# A nanobody interface on a peptidase S24/S26 domain

The nanobody covered a largely hydrophobic patch of β-strands, bordered by loops carrying polar and charged side chains, on a peptidase S24/S26A/S26B/S26C domain-containing protein.

Target sequence: MRLQLPLFAVAVHGPSMAPTLRTGDALVVHRTRRVRTGDVVVATFRSRPGLLVVKRALREQDGGWWIQGDNEFVTDDSRAFGVADVLGRVVFRYWPRPGKLG

Starting nanobody: QVQLVESGGGVVQPGRSLRLSCAASGFTFSLSTMGWYRQAPGKQRELVARIHPIGDRTNYADSVKGRFTISRDNSKNTMYLQMNSLKPEDTAVYYCAAKHGIGDTDDPDHWGQGTQVTVSS

A model of the two together, with the target as the first chain:
Amino acid sequence: MRLQLPLFAVAVHGPSMAPTLRTGDALVVHRTRRVRTGDVVVATFRSRPGLLVVKRALREQDGGWWIQGDNEFVTDDSRAFGVADVLGRVVFRYWPRPGKLG
Amino acid sequence: QVQLVESGGGVVQPGRSLRLSCAASGFTFSLSTMGWYRQAPGKQRELVARIHPIGDRTNYADSVKGRFTISRDNSKNTMYLQMNSLKPEDTAVYYCAAKHGIGDTDDPDHWGQGTQVTVSS
């Protein structure tokens, strides 16, 4: 049996969070379902459970979250896939340039 | 420089088991989504199983649920596929695949060369 840690790391793949995050950014994520509007989250869409994404949480909906990418030209988020279930909240980008997210 | 090397394929009778391994190098394995895909002659390559870097979350094709188990060992940069109760329909070349990170698409960035699995009487 393996305990799950409260923090975990992910790397970003794809353009949807530009300019906030770019492919290759490595993030520290707090494992939690408790997030607020404006948080950057790791989530999965109910309609596509095999895809993990990084998006911005906009509003609660149906016991989950409506999430969208920061890149205005990429609409493959809740606008296409509906409600997501949050797995964690992004706390900090630690690579390549450490910093908090906007 | 990215390398994905599959092993463990072979010819077995129906009902038997095989364990595939994928040794990885040249990238940060622990941050990558890893997967097994297969392609039978004349068919499109299909996802068999996927394992994410987060909490060992997994996804399986319906045709293998309950029979196949994907796992990973980050200390050895190795992914595994335990294939139990093999059927002739499982005959295919099995490919290891990697996607760096999580995000906008399911598509892997890198593929191994494949290992043949043949299930026949």
């Amino acid at each position: 049996m393996r305990l799950q840690l409260p923090l975990f790391a992910v790397a970003v793949h794809g353009p949807s969070m530009a300019p906030t995050l770019r492919t290759g950014d490595a993030l520290v994520v707090h494992r939690t379902r408790r997030v607020r509007t404006g948080d950057v989250v790791v989530a999965t869409f109910r309609s596509r459970p095999g895809l993990l994404v990084v998006k911005r949480a906009l509003r609660e909906q149906d016991g989950g979250w409506w999430i969208q990418g920061d890149n205005e030209f990429v609409t493959d988020d809740s606008r296409a896939f509906g409600v997501a279930d949050v797995l964690g909240r992004v706390v900090f980008r630690y690579w390549p340039r450490p910093g908090k997210l906007g | 420089q990215v390398q994905l090397v599959e092993s463990g394929g072979g010819v077995v009778q129906p009902g038997r088991s095989l364990r595939l391994s994928c040794a990885a190098s040249g990238f940060t394995f622990s941050l990558s989504t890893m997967g097994w895909y297969r392609q039978a002659p004349g068919k499109q390559r299909e996802l068999v199983a996927r394992i994410h870097p987060i909490g060992d979350r997994t996804n399986y094709a319906d045709s293998v649920k309950g029979r196949f188990t994907i796992s990973r060992d980050n200390s050895k940069n190795t992914m595994y596929l335990q294939m139990n109760s093999l059927k002739p329909e499982d005959t295919a070349v099995y490919y290891c695949a990697a996607k760096h990170g999580i995000g906008d698409t399911d598509d892997p960035d890198h593929w191994g060369q494949g290992t043949q699995v043949t299930v026949s009487s």

Residues are numbered sequentially along each chain, not by an antibody scheme. Initially, CDR1 lay against target residues Ala9 to Ala11, CDR2 covered target Phe8, Leu52 and Leu87, and CDR3 reached across the strands to target Ser16 and Lys55. All structures were computer models, and effects on binding were predicted from them rather than measured. Each mutant was built on, and compared with, the working design, the best sequence up to that point.

## The CDR2 and CDR3 loops

Arg57His with Gly101Ile was predicted to impair binding severely. In the starting nanobody, Arg57 rested on target Leu87, while Gly101 only grazed target Ala11 and His13. The mutant could not be placed reliably on the target. A branched side chain in place of glycine may have distorted CDR3, although the two mutations could not be judged separately.

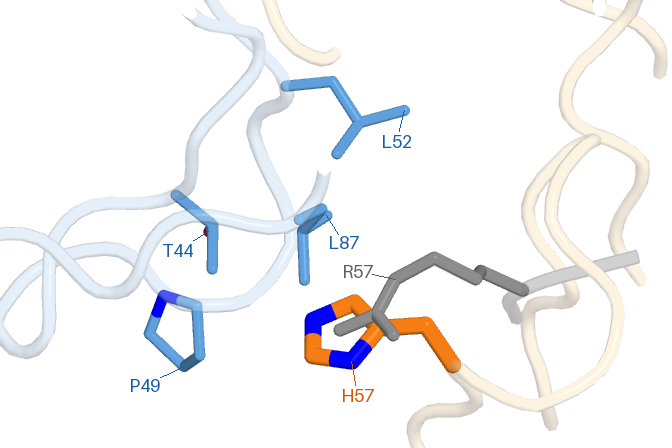
Arg57His, with the old side chain in gray, the new one in orange, and target Thr44, Pro49, Leu52 and Leu87 in blue. The close-ups each come from a single predicted structure, whose polar contacts are dashed; the text goes by what most predictions agree on, which may be fewer bonds.

Combining Gly55Tyr and Asp104Gly also greatly impaired predicted binding. Gly55 had no stable contact, but Asp104 formed a salt bridge with target Lys55 and hydrogen bonds with target Ser16 and the His13 backbone. Glycine lacks the carboxylate that suited this polar site, a plausible cause, though the mutant's binding mode was uncertain.

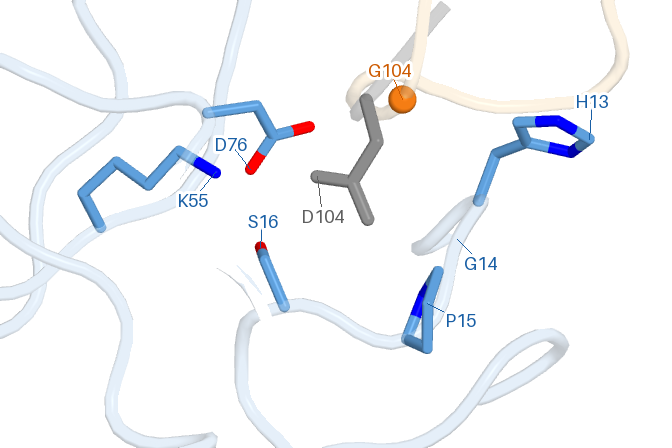
Asp104Gly beside target His13, Ser16 and Lys55.

For Gly55Ser with Ile102Phe, the prediction was again much weaker binding. Ile102 sat among target Val10, Val42, Leu52 and Val54, and its backbone paired with target Ala11 and His13. No dependable complex emerged for the mutant. A rigid phenyl ring, although hydrophobic, may have been too large for this aliphatic site.

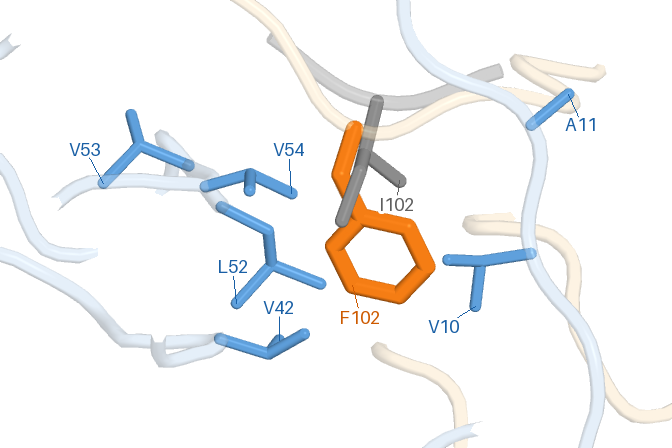
Ile102Phe among target Val10, Val42, Leu52 and Val54.

Asp104Ser and Asp109Asn together were predicted to impair binding sharply. Both removed a negative charge from CDR3, and the mutant had no well-defined position on the target. Since Asp109 had only brushed target His13, loss of the salt bridge from Asp104 to target Lys55 seemed the likelier cause. The starting sequence remained the working design.

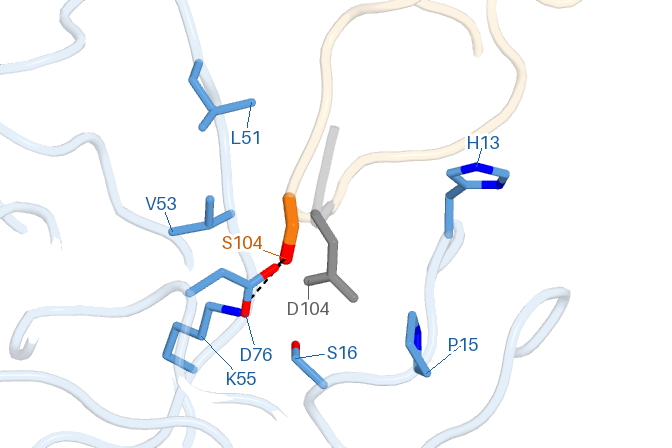
Asp104Ser near target Ser16, Lys55 and Asp76.

## CDR1 and the target strands

Leu31Val with Arg57Tyr was predicted to improve binding, and the mutant became the working design. Val31 kept the packing on target Ala9, Val10 and Ala11 and added a backbone hydrogen bond with Ala11, perhaps because a shorter side chain let CDR1 approach the strand. Tyr57 covered target Leu52 as well as Leu87, an aromatic ring being a natural partner for leucines. Elsewhere, Pro53 met target Val10 and Asp109 hydrogen-bonded to target His13, while Ile54 left target Leu52 and His100 lost its backbone bond to His13.

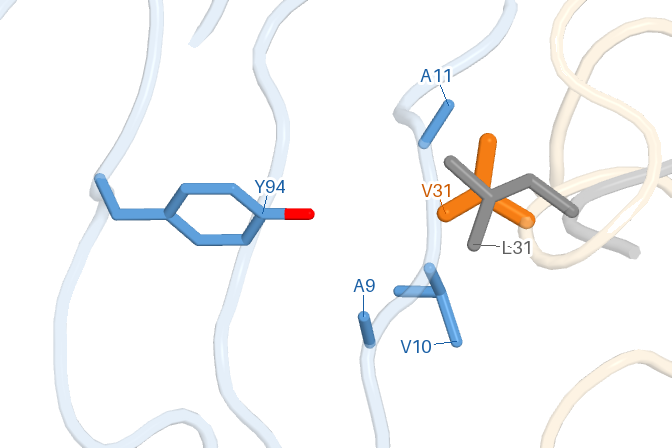
Leu31Val alongside target Ala9, Val10, Ala11 and Tyr94.

Ser30Tyr and His100Pro improved predicted binding further, and both were carried forward. Whereas Ser30 had scarcely reached target Ala9, Tyr30 lay against it and hydrogen-bonded to target Tyr94. Pro100, like the histidine, made only glancing contact with target Ala11 to His13, but may have stiffened CDR3. Asp106 also regained a salt bridge with target Arg48, and Asp109 packed against target His13.

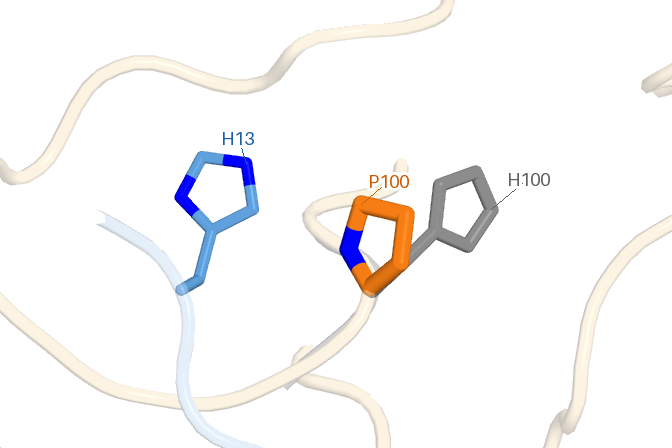
His100Pro next to target His13.

The mutant carrying Ile54Leu and Asp106Gln was predicted to impair binding and was set aside. Leu54 kept contact with target Phe8 but exchanged target Val10 and Val42 for Arg31. Gln106 replaced the salt bridge to target Arg48 with a hydrogen bond to the target's Pro49 backbone and packing on its Leu51. Either poorer hydrophobic burial or the missing charge could have been responsible.

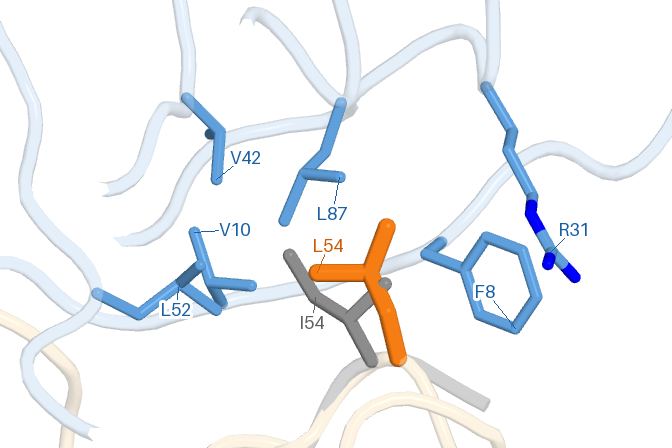
Ile54Leu with target Phe8, Val10, Arg31 and Val42.

## Around target Leu52 and His13

Ile102Val with Asp104Thr caused a large drop in predicted binding. Valine preserved the backbone pairing and the contacts with target Val10 and Leu52 but, being one carbon smaller, no longer reached target Val42 or Val54. Thr104 engaged target Asp76 instead of Ser16 and Lys55. Two modest changes in shape thus altered both the hydrophobic and polar contacts of CDR3.

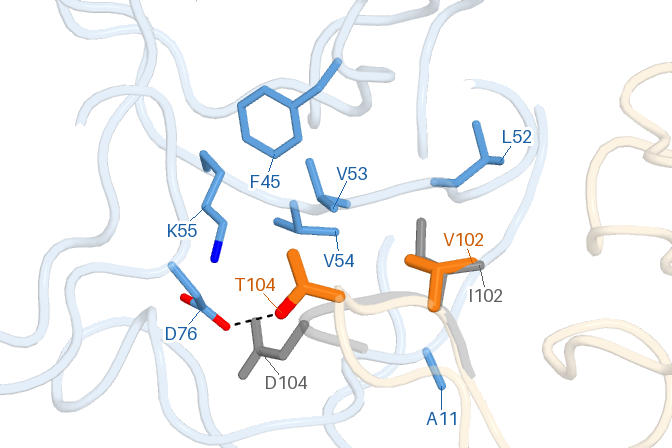
Ile102Val and Asp104Thr near target Leu52, Val54, Lys55 and Asp76.

His52Ala, paired with the reversion Tyr57Arg, was predicted to impair binding heavily. His52 had hydrogen-bonded to the backbone of target Gly50, and both original rings had rested on target Leu52. The mutant gave no trustworthy model of the complex. Because Arg57 had been compatible with the starting interface, truncating position 52, or removing both rings at once, probably mattered.

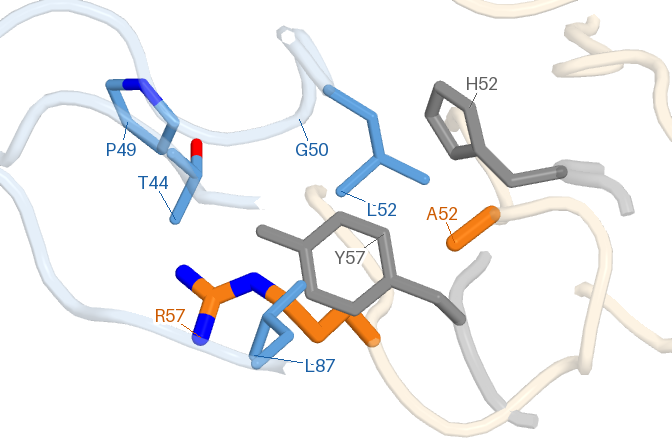
His52Ala and Tyr57Arg facing target Gly50, Leu52 and Leu87.

With Lys99His and Gly103His, predicted binding fell steeply. Position 99 lost its packing on target His13. His103 touched that residue instead, but lacked the backbone hydrogen bond that glycine had made with target Leu52. CDR2 gained some packing, yet Asp104 and Asp109 lost theirs on target Ser16 and His13, respectively, suggesting that CDR3 had shifted.

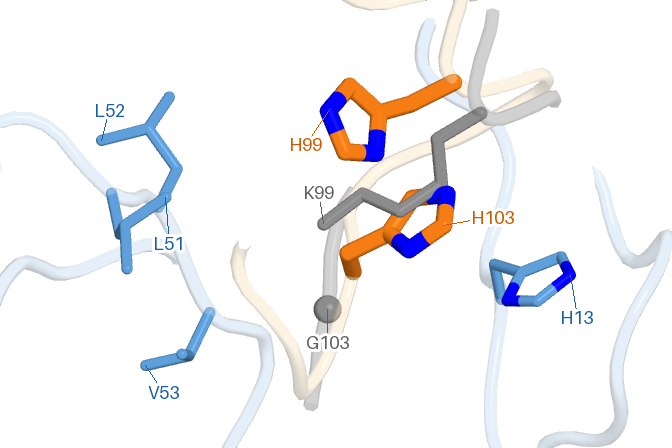
Lys99His and Gly103His with target His13, Leu51, Leu52 and Val53.

His52Val with Asp104Asn was likewise predicted to impair binding greatly, and the mutant's placement was unreliable. A valine side chain cannot reproduce the histidine's hydrogen bond to target Gly50. Asparagine resembles aspartate in shape but cannot form a salt bridge with target Lys55. Either loss might explain the result.

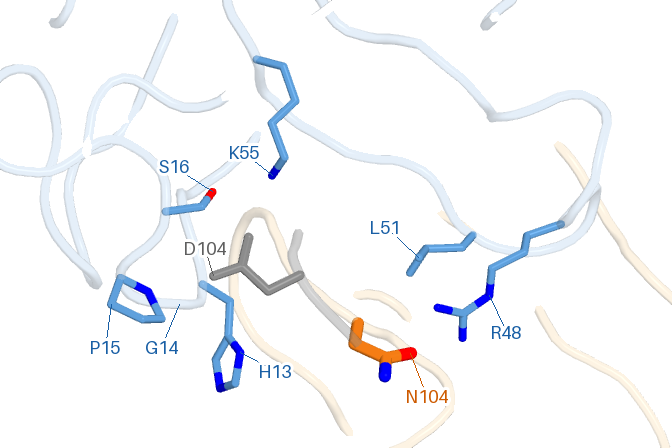
Asp104Asn, with the mutant laid onto the working design's pose, near target His13, Ser16 and Lys55.

His52Tyr and Lys99Asp were predicted to improve binding and entered the working design. Tyr52 packed against target Leu51 and Leu52 and hydrogen-bonded to the Leu52 backbone rather than that of Gly50. Asp99 kept the contact with target His13 and added a hydrogen bond, as a carboxylate readily does with imidazole. Tyr57, Ile102 and Asp104 gained contacts with target Gly50, Val53 and Pro15, respectively. These gains apparently outweighed the lost hydrogen bonds from Arg50 to target Gly50 and from Gly103 to target Leu52, and the separation of Ile102 from target Val42.

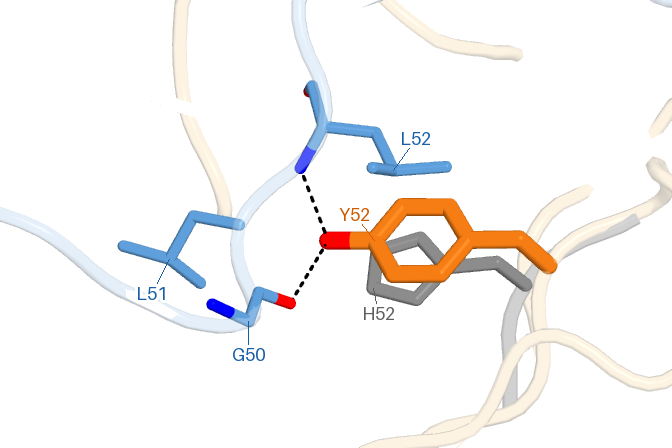
His52Tyr beside target Gly50, Leu51 and Leu52.

Tyr30Ser with Tyr57Lys strongly impaired predicted binding. Ser30 gave up the hydrogen bond to target Tyr94 and most of the contact with Ala9. Lys57 still reached target Leu87, but not Gly50 or Leu52. Ile102 also lost target Leu52 and Val53 while regaining Val42. The tyrosines appeared to supply broad contact that a short or flexible side chain could not match.

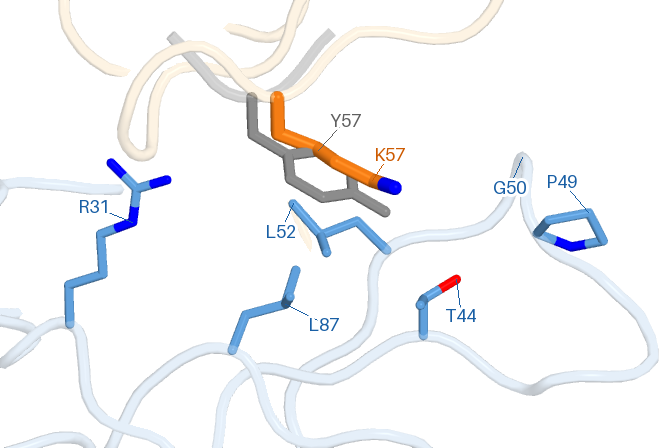
Tyr57Lys near target Gly50, Leu52 and Leu87.

Weaker binding was predicted for Tyr52Phe with Asp109Arg. Phe52 packed along target Gly50 to Leu52 but, lacking a hydroxyl, lost the hydrogen bond to the Leu52 backbone. Arg109 still hydrogen-bonded to target His13 and also lay against it. The missing hydroxyl was one likely cause, although the charge reversal and small contact changes elsewhere could not be excluded.

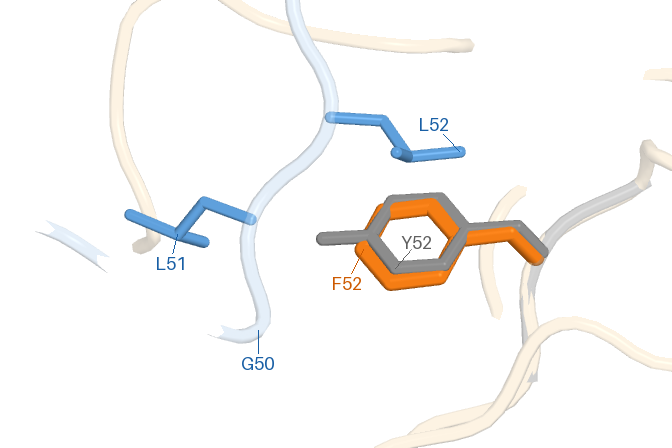
Tyr52Phe against target Gly50, Leu51 and Leu52.

## The strands and their polar rim

Val31Lys with Asp99Gln was predicted to impair binding severely. Lys31 lost the packing on target Ala9 to Ala11 and the backbone bond to Ala11, only skimming target Ala26 and Tyr94. A long, charged side chain seemed ill suited to that nonpolar stretch. Gln99 stayed against target His13 but no longer hydrogen-bonded to it.

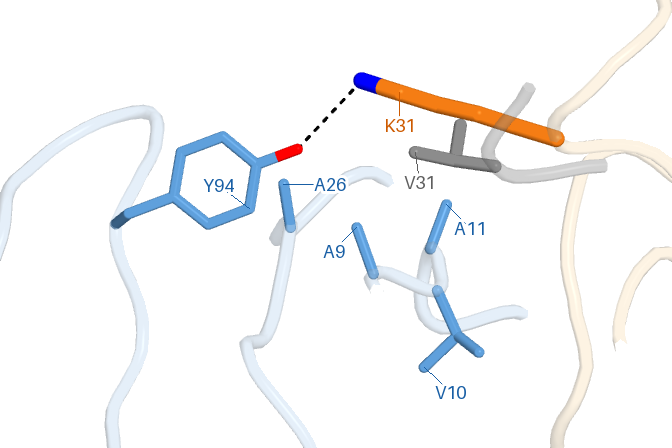
Val31Lys with target Ala9, Val10, Ala11, Ala26 and Tyr94.

Val31Ile and Ile102Trp together produced another large predicted loss of binding. Both enlarged side chains at positions whose backbones paired with target Ala11, and the mutant could not be positioned with confidence. Tryptophan, much the greater enlargement, may have crowded the site around target Val10 and Leu52.

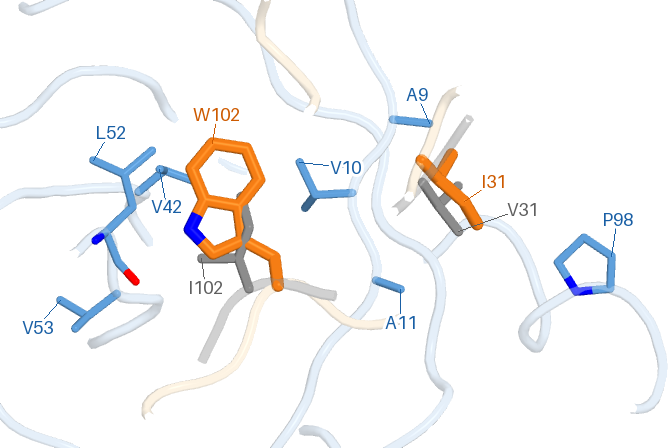
Val31Ile and Ile102Trp near target Ala9, Val10, Ala11 and Leu52.

Gly55Ala with Thr105Tyr was predicted to improve binding, and both mutations were kept. The alanine methyl turned a marginal approach to target Phe8 and Arg31 into packing. Thr105 had no persistent partner, whereas the longer tyrosine lay against target Asp76 and hydrogen-bonded to it. Arg50 recovered its bond to target Gly50, and Ile54 reached target Val29. Asp104 lost its contacts with target His13 to Pro15 but retained Ser16 and Lys55.

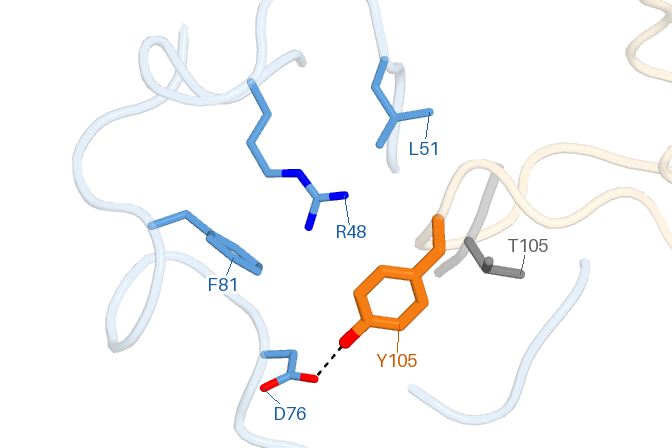
Thr105Tyr among target Arg48, Leu51, Asp76 and Phe81.

Introducing Tyr52Lys and Ile102Arg greatly impaired predicted binding, leaving no reliable bound arrangement. Tyr52 had covered target Leu51 and Leu52, and Ile102 had contacted target Val10 and Leu52 to Val54. Burying positive charges against these nonpolar residues would probably have carried a high cost in desolvation.

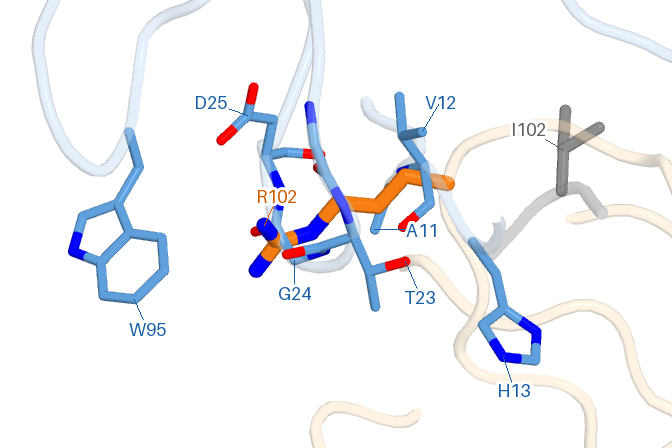
Ile102Arg, with the mutant laid onto the working design's pose, near target Ala11, His13, Asp25 and Trp95.

Asp99Ser with Asp104Tyr was predicted to impair binding by a wide margin. Ser99 lost hold of target His13. Tyr104 hydrogen-bonded to target Arg48 and packed against Leu51, Asp76 and Phe81, but abandoned Ser16 and Lys55. Tyr105 also lost its hydrogen bond to target Asp76, and CDR2 lost some contacts. The new aromatic packing apparently could not replace the polar network.

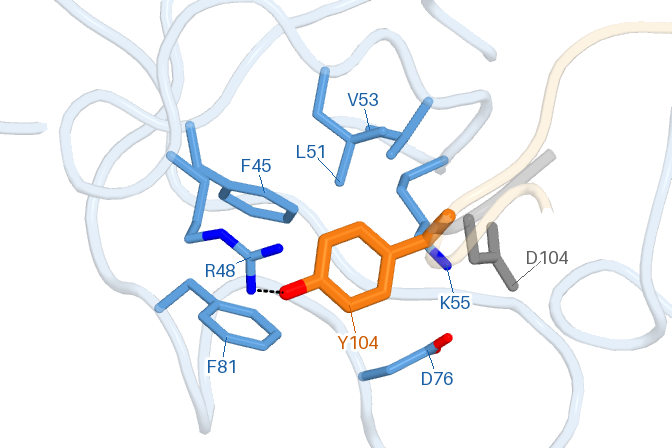
Asp104Tyr with target Arg48, Leu51, Lys55, Asp76 and Phe81.

## The interface as a whole

The best design carried Ser30Tyr, Leu31Val, His52Tyr, Gly55Ala, Arg57Tyr, Lys99Asp, His100Pro and Thr105Tyr. Its interface was modelled with confidence, and it was predicted to bind far better than the starting nanobody.

Final sequence: QVQLVESGGGVVQPGRSLRLSCAASGFTFYVSTMGWYRQAPGKQRELVARIYPIADYTNYADSVKGRFTISRDNSKNTMYLQMNSLKPEDTAVYYCAADPGIGDYDDPDHWGQGTQVTVSS

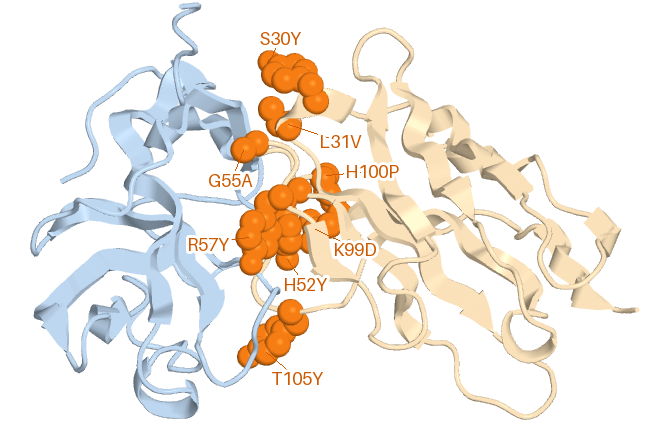
The final complex, with the target in pale blue, the nanobody in pale orange and side chains that differ from the start as orange spheres.

Because mutations came in pairs, preferences at single positions remained inferences. In CDR3, the predictions favored isoleucine at 102, filling the aliphatic site while its backbone paired with target Ala11 and His13, and aspartate at 104, facing target Ser16 and Lys55. Every mutant that altered either fared far worse. Around them, they favored Asp99 and Pro100 beside target His13, and Tyr105 reaching target Asp76.

In CDR1 and CDR2, the predictions favored compact nonpolar side chains against the strands (Val31, Ile54 and Ala55), tyrosines at 30 and 52 that could both pack and hydrogen-bond, and a tyrosine at 57 spanning target Leu52 and Leu87. They disfavored lysine at 31, small or charged residues at 52, positive charge at 57, bulky replacements for Gly101 or Gly103, a change of size or charge at 102, and removal of the carboxylate at 104.